Engineer: The target is a bacterial cupin type-2 domain-containing protein: MTETRQTAVPTIQIENDRVIVTEWKFPPGAETTWHTHEYDYVVVPQTSGKLLIESESGKNISDLTVGQSYTRPKGVKHNVINSNEYEFVFIEIELK

The starting minibinder is: GNYNGLKKEVLKQLEEILAYVDAKGDPKAEAVILVPLELRQGEYQEVPFQFSKKQAKKLYEKAKKMTDRELWDYLRNIEGA

The predicted pose of the binder on its target:
């Protein structure tokens, strides 16, 4: 019960009627907690490395690389966990 | 991307895993399948997905109703952050 993960830290950098740009900083071991994406979104890694992804369908390791952005549709539901011993950072761009 | 045959491969692995987990008799048993996904244009990685028995059954039933492309999109979508 007392061994919960830290929560990743979101910082909104841009928000307007077209986009929301959020920096996500994950201290070692931190998680986003379970969430469902309301918008289509782009992930722009600022750190290269592996993240543990928990979804209703199972678990997997996602390998993110600086300079290699990707997109996913709204409706993705998951928890994102930084299982590394270092801080992990990516930018999330939500497309309204 | 070339996702021809993905459904057949995934269903085959899920069938094998469901039989394995049933044989263990442990409802908490989990197993891993290796899914070839094009996570970057032209570059394929075998992504390990870990499933409980309940999760594997749900994915199996869902995947049966999908095309190769739909299954590829689905697995790619849950793979990332």
């Amino acid at each position: 019960m007392t061994e919960t993960r830290q929560t990743a830290v979101p910082t909104i950098q841009i928000e307007n009627d077209r986009v929301i740009v959020t920096e996500w900083k994950f201290p070692p071991g931190a998680e986003t907690t379970w969430h469902t994406h309301e918008y289509d979104y782009v992930v722009v890694p600022q750190t290269s490395g592996k993240l543990l992804i928990e979804s209703e369908s199972g678990k997997n390791i996602s390998d993110l690389t600086v300079g290699q952005s990707y997109t996913r549709p709204k409706g993705v539901k998951h928890n994102v966990i930084n299982s590394n011993e270092y801080e992990f950072v990516f930018i999330e761009i939500e497309l309204k | 991307g070339n996702y021809n045959g993905l459904k057949k491969e995934v269903l085959k692995q899920l069938e094998e895993i469901l039989a394995y987990v049933d044989a263990k008799g442990d409802p908490k048993a989990e197993a891993v399948i290796l899914v070839p996904l094009e996570l970057r244009q032209g570059e394929y990685q075998e992504v390990p997905f870990q499933f409980s028995k309940k999760q594997a059954k749900k994915l199996y039933e869902k995947a049966k109703k999908m095309t190769d492309r739909e299954l590829w999109d689905y697995l790619r979508n849950i793979e990332g952050a």

Analyst: All structures and binding changes here are computed predictions, not laboratory measurements.

Engineer: In which direction does the binder mutation R40T push binding?

Analyst: Nowhere; predicted binding stays about where it was. In a binder loop, R40 hydrogen-bonds to the target's Q68 and rests against it, while the shorter threonine hardly reaches it. That contact appears to contribute little. The starting design remains the baseline.

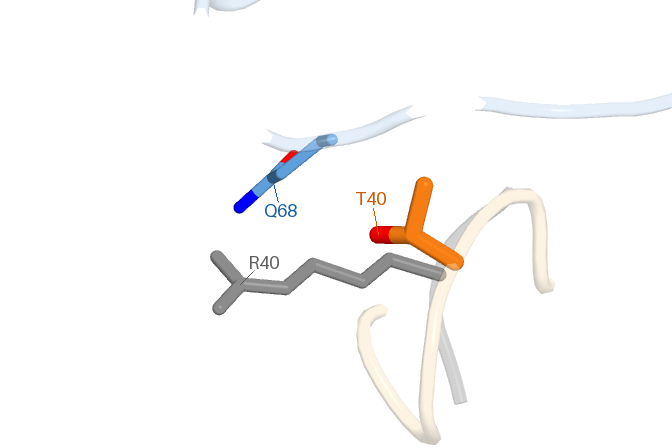
R40T beside target Q68, with the old side chain in gray, the new one in orange and target residues in blue. Here and below, any dashes link polar atoms that lie close in one sampled model; a bond that most other predictions lack is treated as absent in the text.

Engineer: If we make Q55I/Y74M, do we lose affinity?

Analyst: Yes, predicted affinity falls. From separate binder helices, Q55 and Y74 both touch the target's S57, and Y74 hydrogen-bonds to it. Nonpolar replacements may suit that serine poorly, but the variant cannot be placed reliably and neither mutation is isolated. Both are dropped.

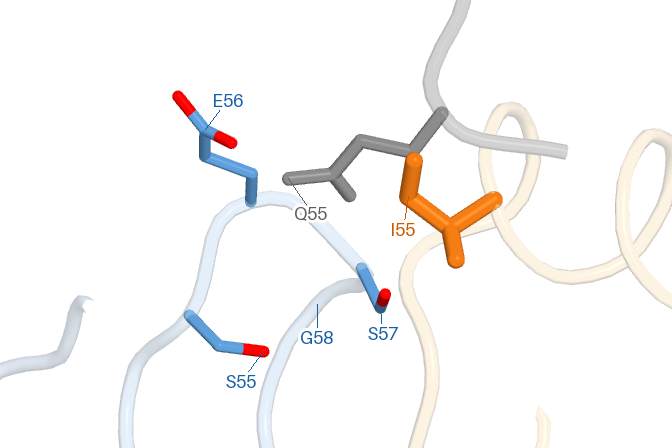
Q55I with target S55, E56, S57 and G58.

Engineer: Is the design a worse binder than the baseline after Q50E?

Analyst: No, it is predicted to bind about the same. Binder position 50 lies in the second strand and pairs backbone to backbone with the target's K59. Glutamate keeps that bond and adds packing and a salt bridge with the lysine. The cost of taking water away from the charges may offset their attraction. The baseline is unchanged.

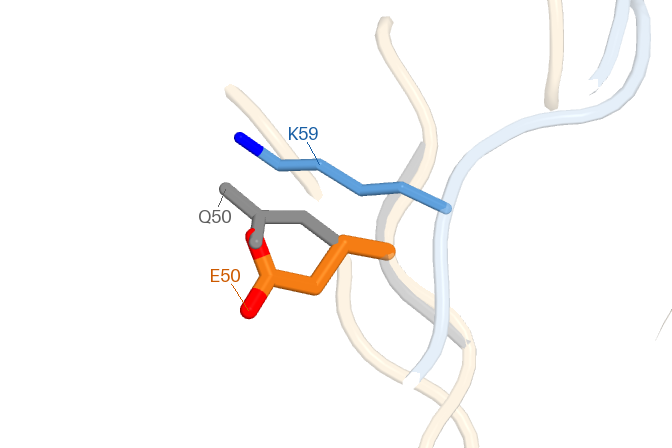
Q50E beside target K59.

Engineer: Does binding survive R76T/A81K intact?

Analyst: No, it is predicted to weaken. R76, in the binder's third helix, touches the target's R72 and makes a backbone hydrogen bond to it despite their like charges. The binder's terminal A81 bonds through its backbone to target Y41 and Y70 and nestles against V80 and F90. A long, charged lysine may fit badly there, but with two mutations and no dependable bound structure, the cause is uncertain. Neither is kept.

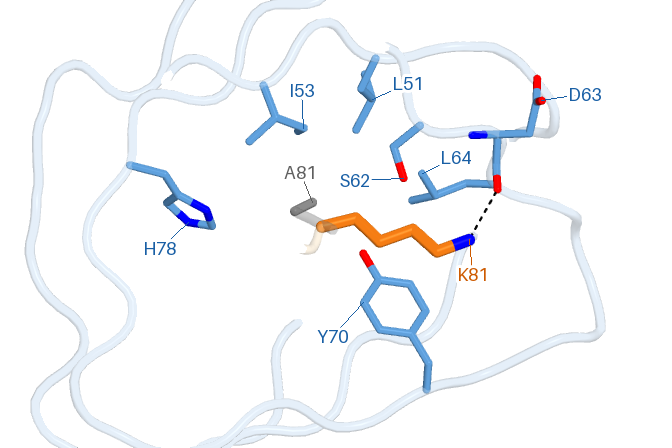
A81K with target L51, I53, L64, Y70 and H78 among the surrounding residues.

Engineer: Quick sanity check on Q50M: gain, loss, or wash?

Analyst: A predicted gain. Methionine keeps the backbone bond to the target's K59 and lies across K59, N60 and I61. Elsewhere, binder P48 pairs with and touches target I61, and binder E30 forms a salt bridge with target K59, while binder N77 stops packing against target R72. Glutamate reaches only K59, so a flexible nonpolar side chain covering more of the target strand seems to be what helps. Q50M enters the baseline.

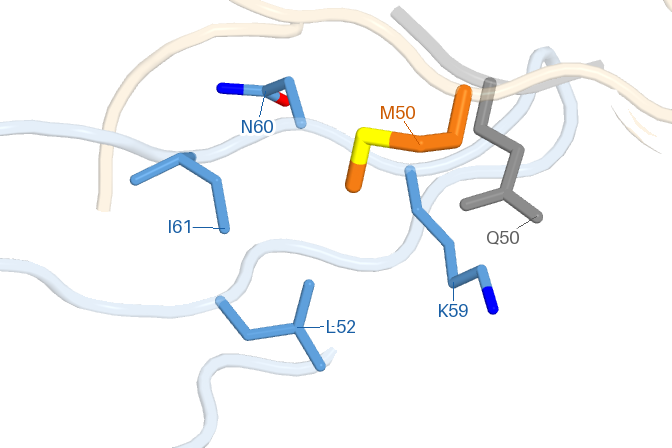
Q50M with target L52, K59, N60 and I61.

Engineer: Is P48F/F49N/G80Q deleterious to binding?

Analyst: Yes, it is predicted to be strongly deleterious. In the binder strand, P48 pairs with target I61 and F49 leans on target N60. In the binder's tail, the G80 backbone bonds to target H78. The variant has no reliable placement, so the damage could come from the strand, the tail or both. The baseline stands.

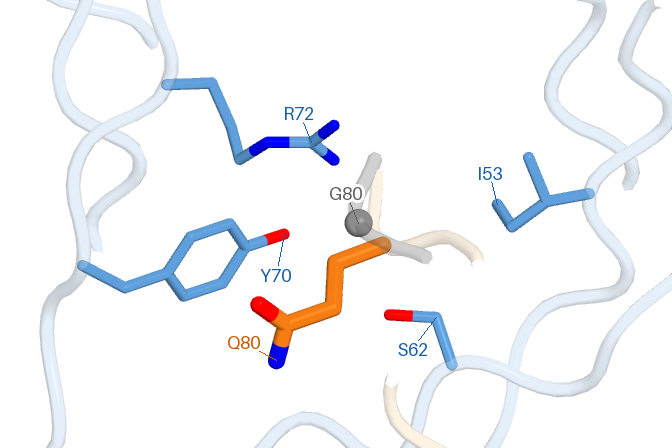
G80Q with target I53, S62, Y70 and R72.

Engineer: In which direction does E79W push binding?

Analyst: Sharply upward, in the prediction. In the binder's tail, E79 hydrogen-bonds to the target's N60 and S62 and forms a salt bridge with R72. Tryptophan gives up the salt bridge and the N60 bond, but spreads over target S62, L64 and Y70, bonding to S62 and, through its backbone, to R72. Binder Q45 also engages target D63, and binder V47 meets target N60, though binder G80 loses its bond to target H78. The broad ring probably covers a nonpolar patch that glutamate cannot use. E79W is carried forward.

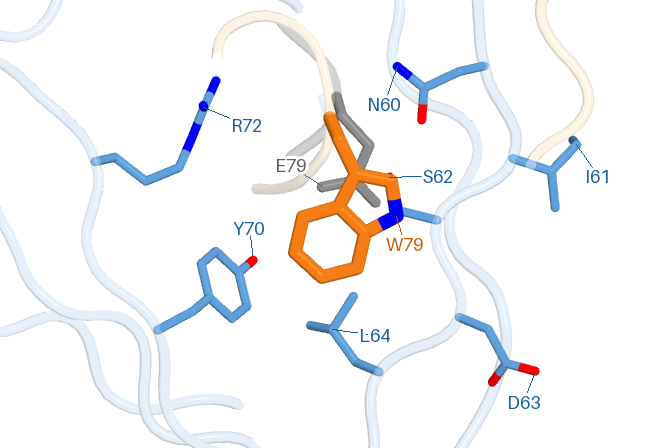
E79W with target N60 through L64, Y70 and R72.

Engineer: If we make Q45V, do we lose affinity?

Analyst: Yes, modelled affinity falls steeply. From the binder's second strand, Q45 lies against the target's D63 and hydrogen-bonds to its backbone. Valine is shorter, lacks the amide and makes no lasting contact. Binder V47 also leaves target N60, and binder W79 leaves target L64. Despite new contacts from binder I78 and G80, the design seems to need glutamine as an anchor. Q45 stays.

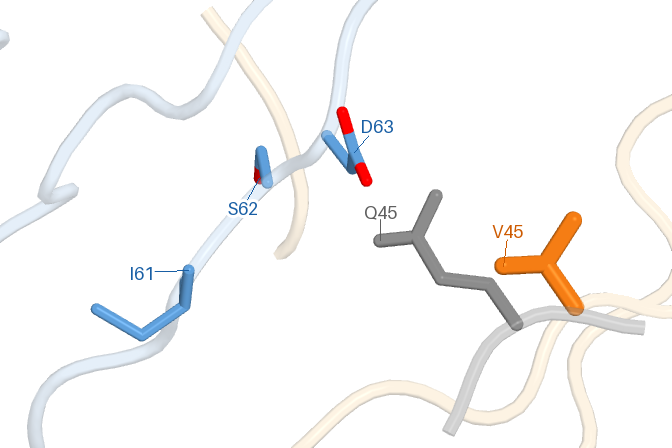
Q45V with target I61, S62 and D63.

Engineer: Is the design a worse binder than the baseline after R40D/P48E/I78M?

Analyst: No, it is predicted to bind better. Binder loop position 40 shifts from the target's Q68 to Y70, with aspartate hydrogen-bonding to the backbone and side chain of target T71. Binder E48 pairs with target I61 as proline does. In the binder's third helix, M78 keeps a backbone bond to target N60 and now reaches S57 and G58. Binder Q41 gains a bond to target S69, while W79 loses its bond to target S62. The new loop bonds and added packing may both help, but the credit cannot be divided. All three join the baseline.

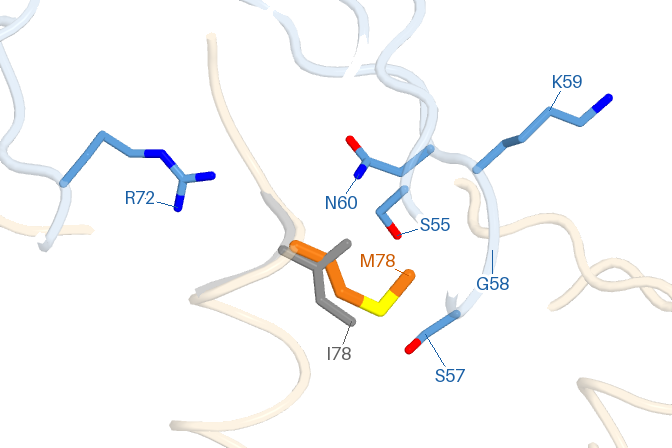
I78M with target S55, S57, G58, K59, N60 and R72.

Engineer: Does binding survive I17E/L34Y intact?

Analyst: Yes, and it is predicted to improve. Position 17 is in the binder's first helix and 34 is in its first strand, and neither holds a contact with the target before or after. Binder Q41 and E43 now settle against target Q68, which hints at an indirect effect, but the contacts do not explain how it arises. Both mutations are kept.

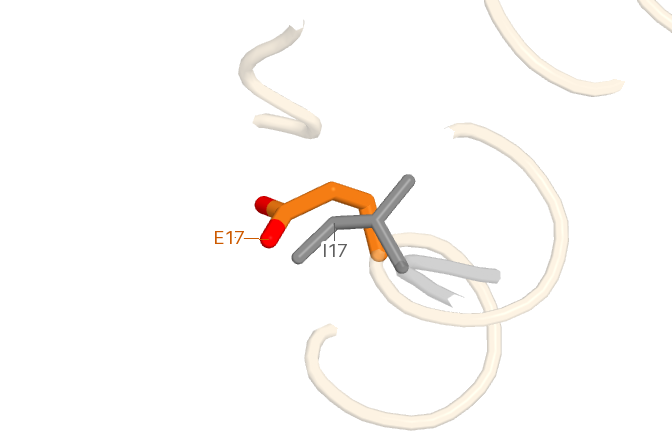
I17E, with no target residue near enough to be drawn.

Engineer: Quick check on E43T/M50E: gain, loss, or wash?

Analyst: A predicted loss. Both sit in the binder's second strand. T43 only grazes the target's Q68, which E43 rests on, and binder Q41 lets go of target Q68 and S69. Binder E50 keeps its backbone pairing and gains a salt bridge with target K59, but lacks methionine's contact with N60 and I61. That fits the earlier preference for coverage over charge, although E43T may share the blame. The baseline holds.

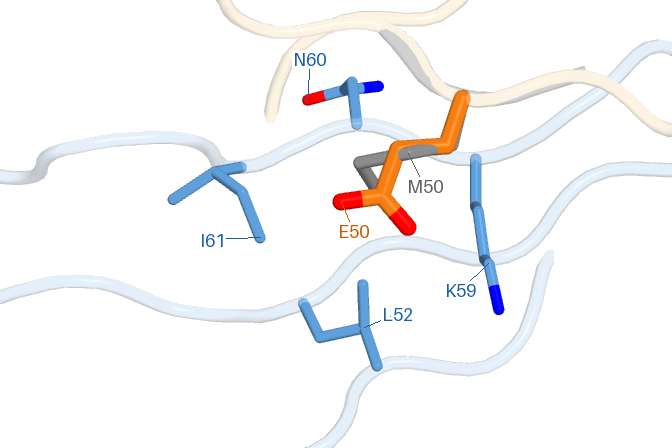
M50E with target L52, K59, N60 and I61.

Engineer: Is E48D deleterious to binding?

Analyst: No, it is predicted to be neutral. Either residue in this binder strand touches the target's I61 and pairs with its backbone, as proline also does. The interaction seems to rest mainly on the backbone, so a slightly shorter side chain matters little. E48 remains.

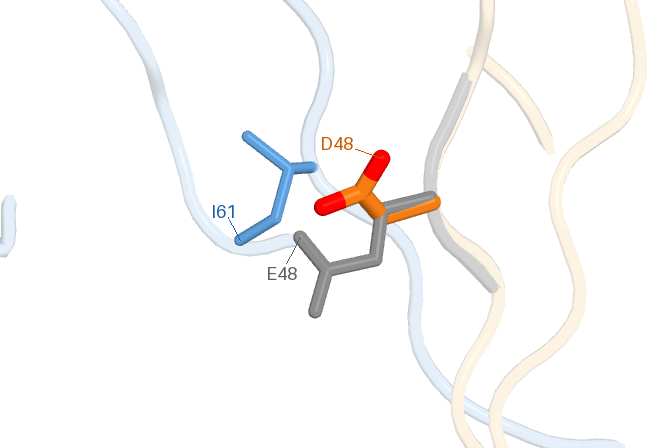
E48D beside target I61.

Engineer: In which direction does G80V push binding?

Analyst: Steeply downward, by prediction. In the baseline, the binder's G80 makes backbone hydrogen bonds to the target's S62 and R72. Valine loses the R72 bond and presses against target S62, Y70 and R72, while binder W79 comes away from target L64 and Y70. The branched side chain probably crowds out the tryptophan, so its added contacts cost more valuable ones. Glycine is retained.

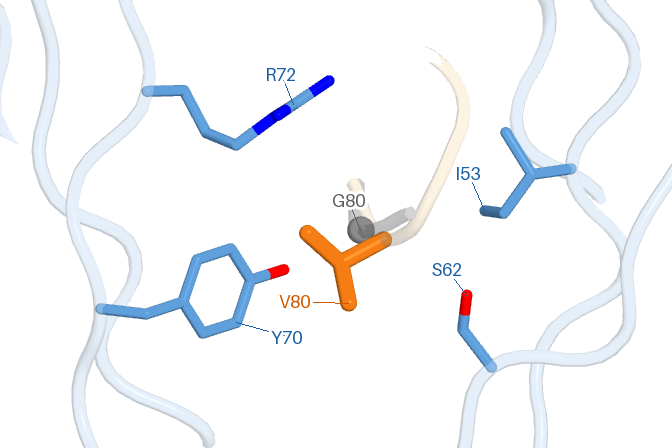
G80V with target I53, S62, Y70 and R72.

Engineer: If we make Q45A/N77M/G80E, do we lose affinity?

Analyst: Yes, a large drop is predicted. Binder A45 loses glutamine's hold on target D63. In the binder's third helix, M77 trades a backbone bond to target R72 for contact with P73 and V76. Binder E80 trades glycine's backbone bonds for packing against target Y70 and R72 and a salt bridge with R72, and binder W79 again leaves target L64. This echoes the single mutations at 45 and 80, though each one's share is unknown. None is kept.

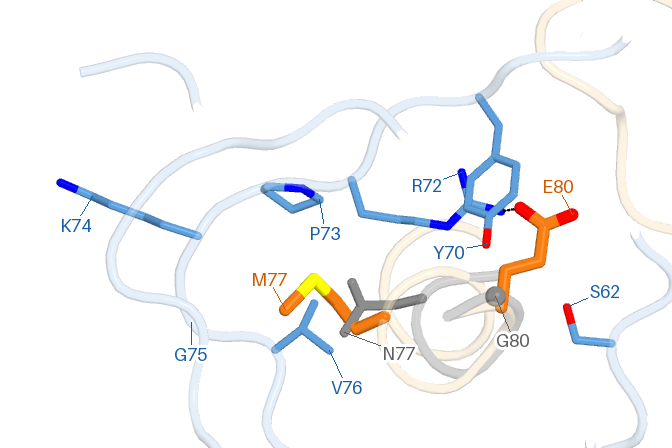
G80E and N77M with target S62, Y70 and R72 through V76.

Engineer: Is the design a worse binder than the baseline after E30G/Q41I/E43M?

Analyst: Yes, it is expected to bind worse. In the binder's loops, G30 loses the salt bridge with target K59, and I41 loses glutamine's bonds to the backbone of target G67 and S69, along with its Q68 contact. Binder M43 moves from target Q68 to Y70, and binder D40 loses its bond to the backbone of target T71. The lost polar contacts plausibly outweigh the new packing, though no single cause is isolated. The baseline is unchanged.

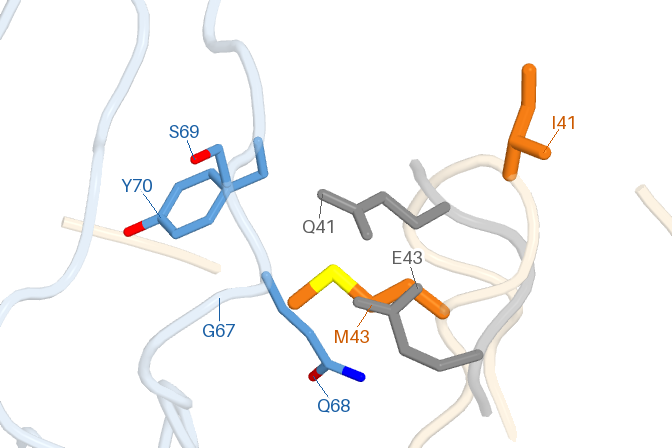
Q41I and E43M with target G67, Q68, S69 and Y70.

Engineer: Does binding survive W79L intact?

Analyst: No, predicted binding weakens greatly. Leucine keeps the binder tail's backbone bond to the target's R72, but touches N60 instead of covering S62, L64 and Y70. Binder E43 and V47 also lose their contacts with target Q68 and N60. With both glutamate and leucine faring much worse than tryptophan, this site appears to need a large ring as well as nonpolar character. W79 stays.

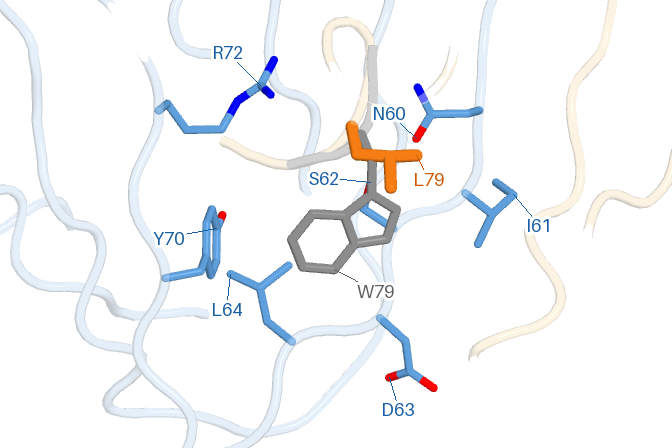
W79L with target N60 through L64, Y70 and R72.

Engineer: And F51H/A81D: gain, loss, or wash?

Analyst: A loss, as modelled. In the binder strand, F51 rests on the target's S57 and G58, which histidine scarcely reaches, and binder Y74 and M78 lose contacts with S57 too. Binder D81 keeps alanine's contacts and adds target V43 and a hydrogen bond to target H78, but puts a negative charge among nonpolar residues and near target E92. Either mutation could be responsible, and neither is kept.

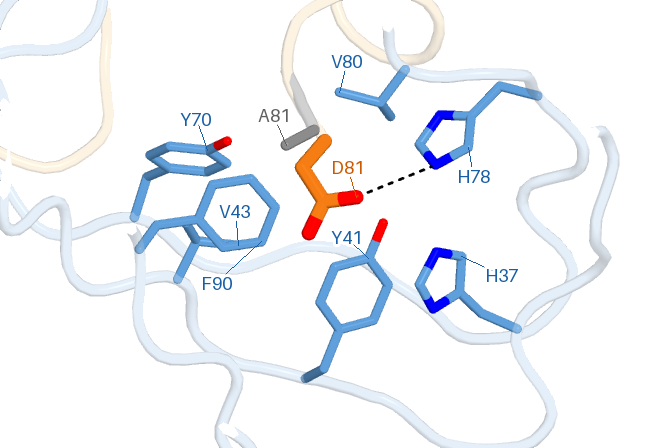
A81D with target H37, Y41, V43, Y70, H78, V80 and F90.

Engineer: Which design is best overall?

Analyst: The one carrying I17E/L34Y/R40D/P48E/Q50M/I78M/E79W. It is predicted to bind far better than the start, with a confidently modelled interface. Its sequence is: GNYNGLKKEVLKQLEEELAYVDAKGDPKAEAVIYVPLELDQGEYQEVEFMFSKKQAKKLYEKAKKMTDRELWDYLRNMWGA

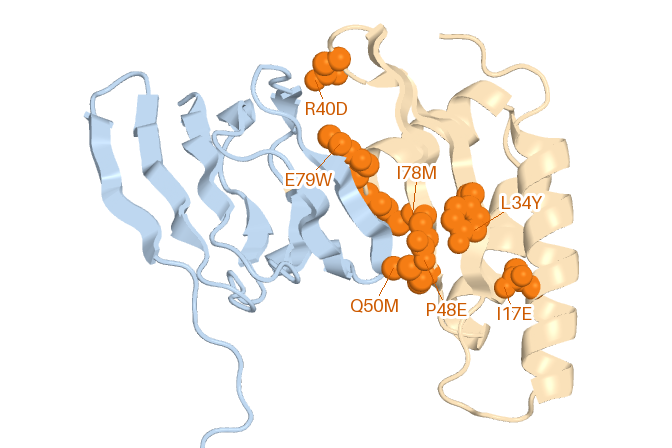
The final complex, with the target in pale blue, the binder in pale orange and side chains that differ from the start as orange spheres.

Engineer: What does this target want from a binder?

Analyst: The predictions favor a binder strand that pairs with the backbone of target K59 and I61, together with a tail that covers target L64 and Y70. The clearest preferences on the binder are a large aromatic tryptophan at 79, a glycine at 80 that leaves it room, a glutamine at 45 to reach target D63, and a methionine at 50 to lie along the target strand. Binder position 48 accepts either acidic residue.

With less certainty, because the mutations come in groups, they favor polar binder residues D40 and Q41 along target G67 to T71, binder F51, Y74 and M78 around target S57, and a small, uncharged side chain at binder position 81.

They argue against shrinking the binder's W79, adding bulk at 80, or putting a short nonpolar residue at 45, and more tentatively against charge at 81. A new salt bridge or extra contact does not by itself improve predicted binding, especially when it unseats the tryptophan.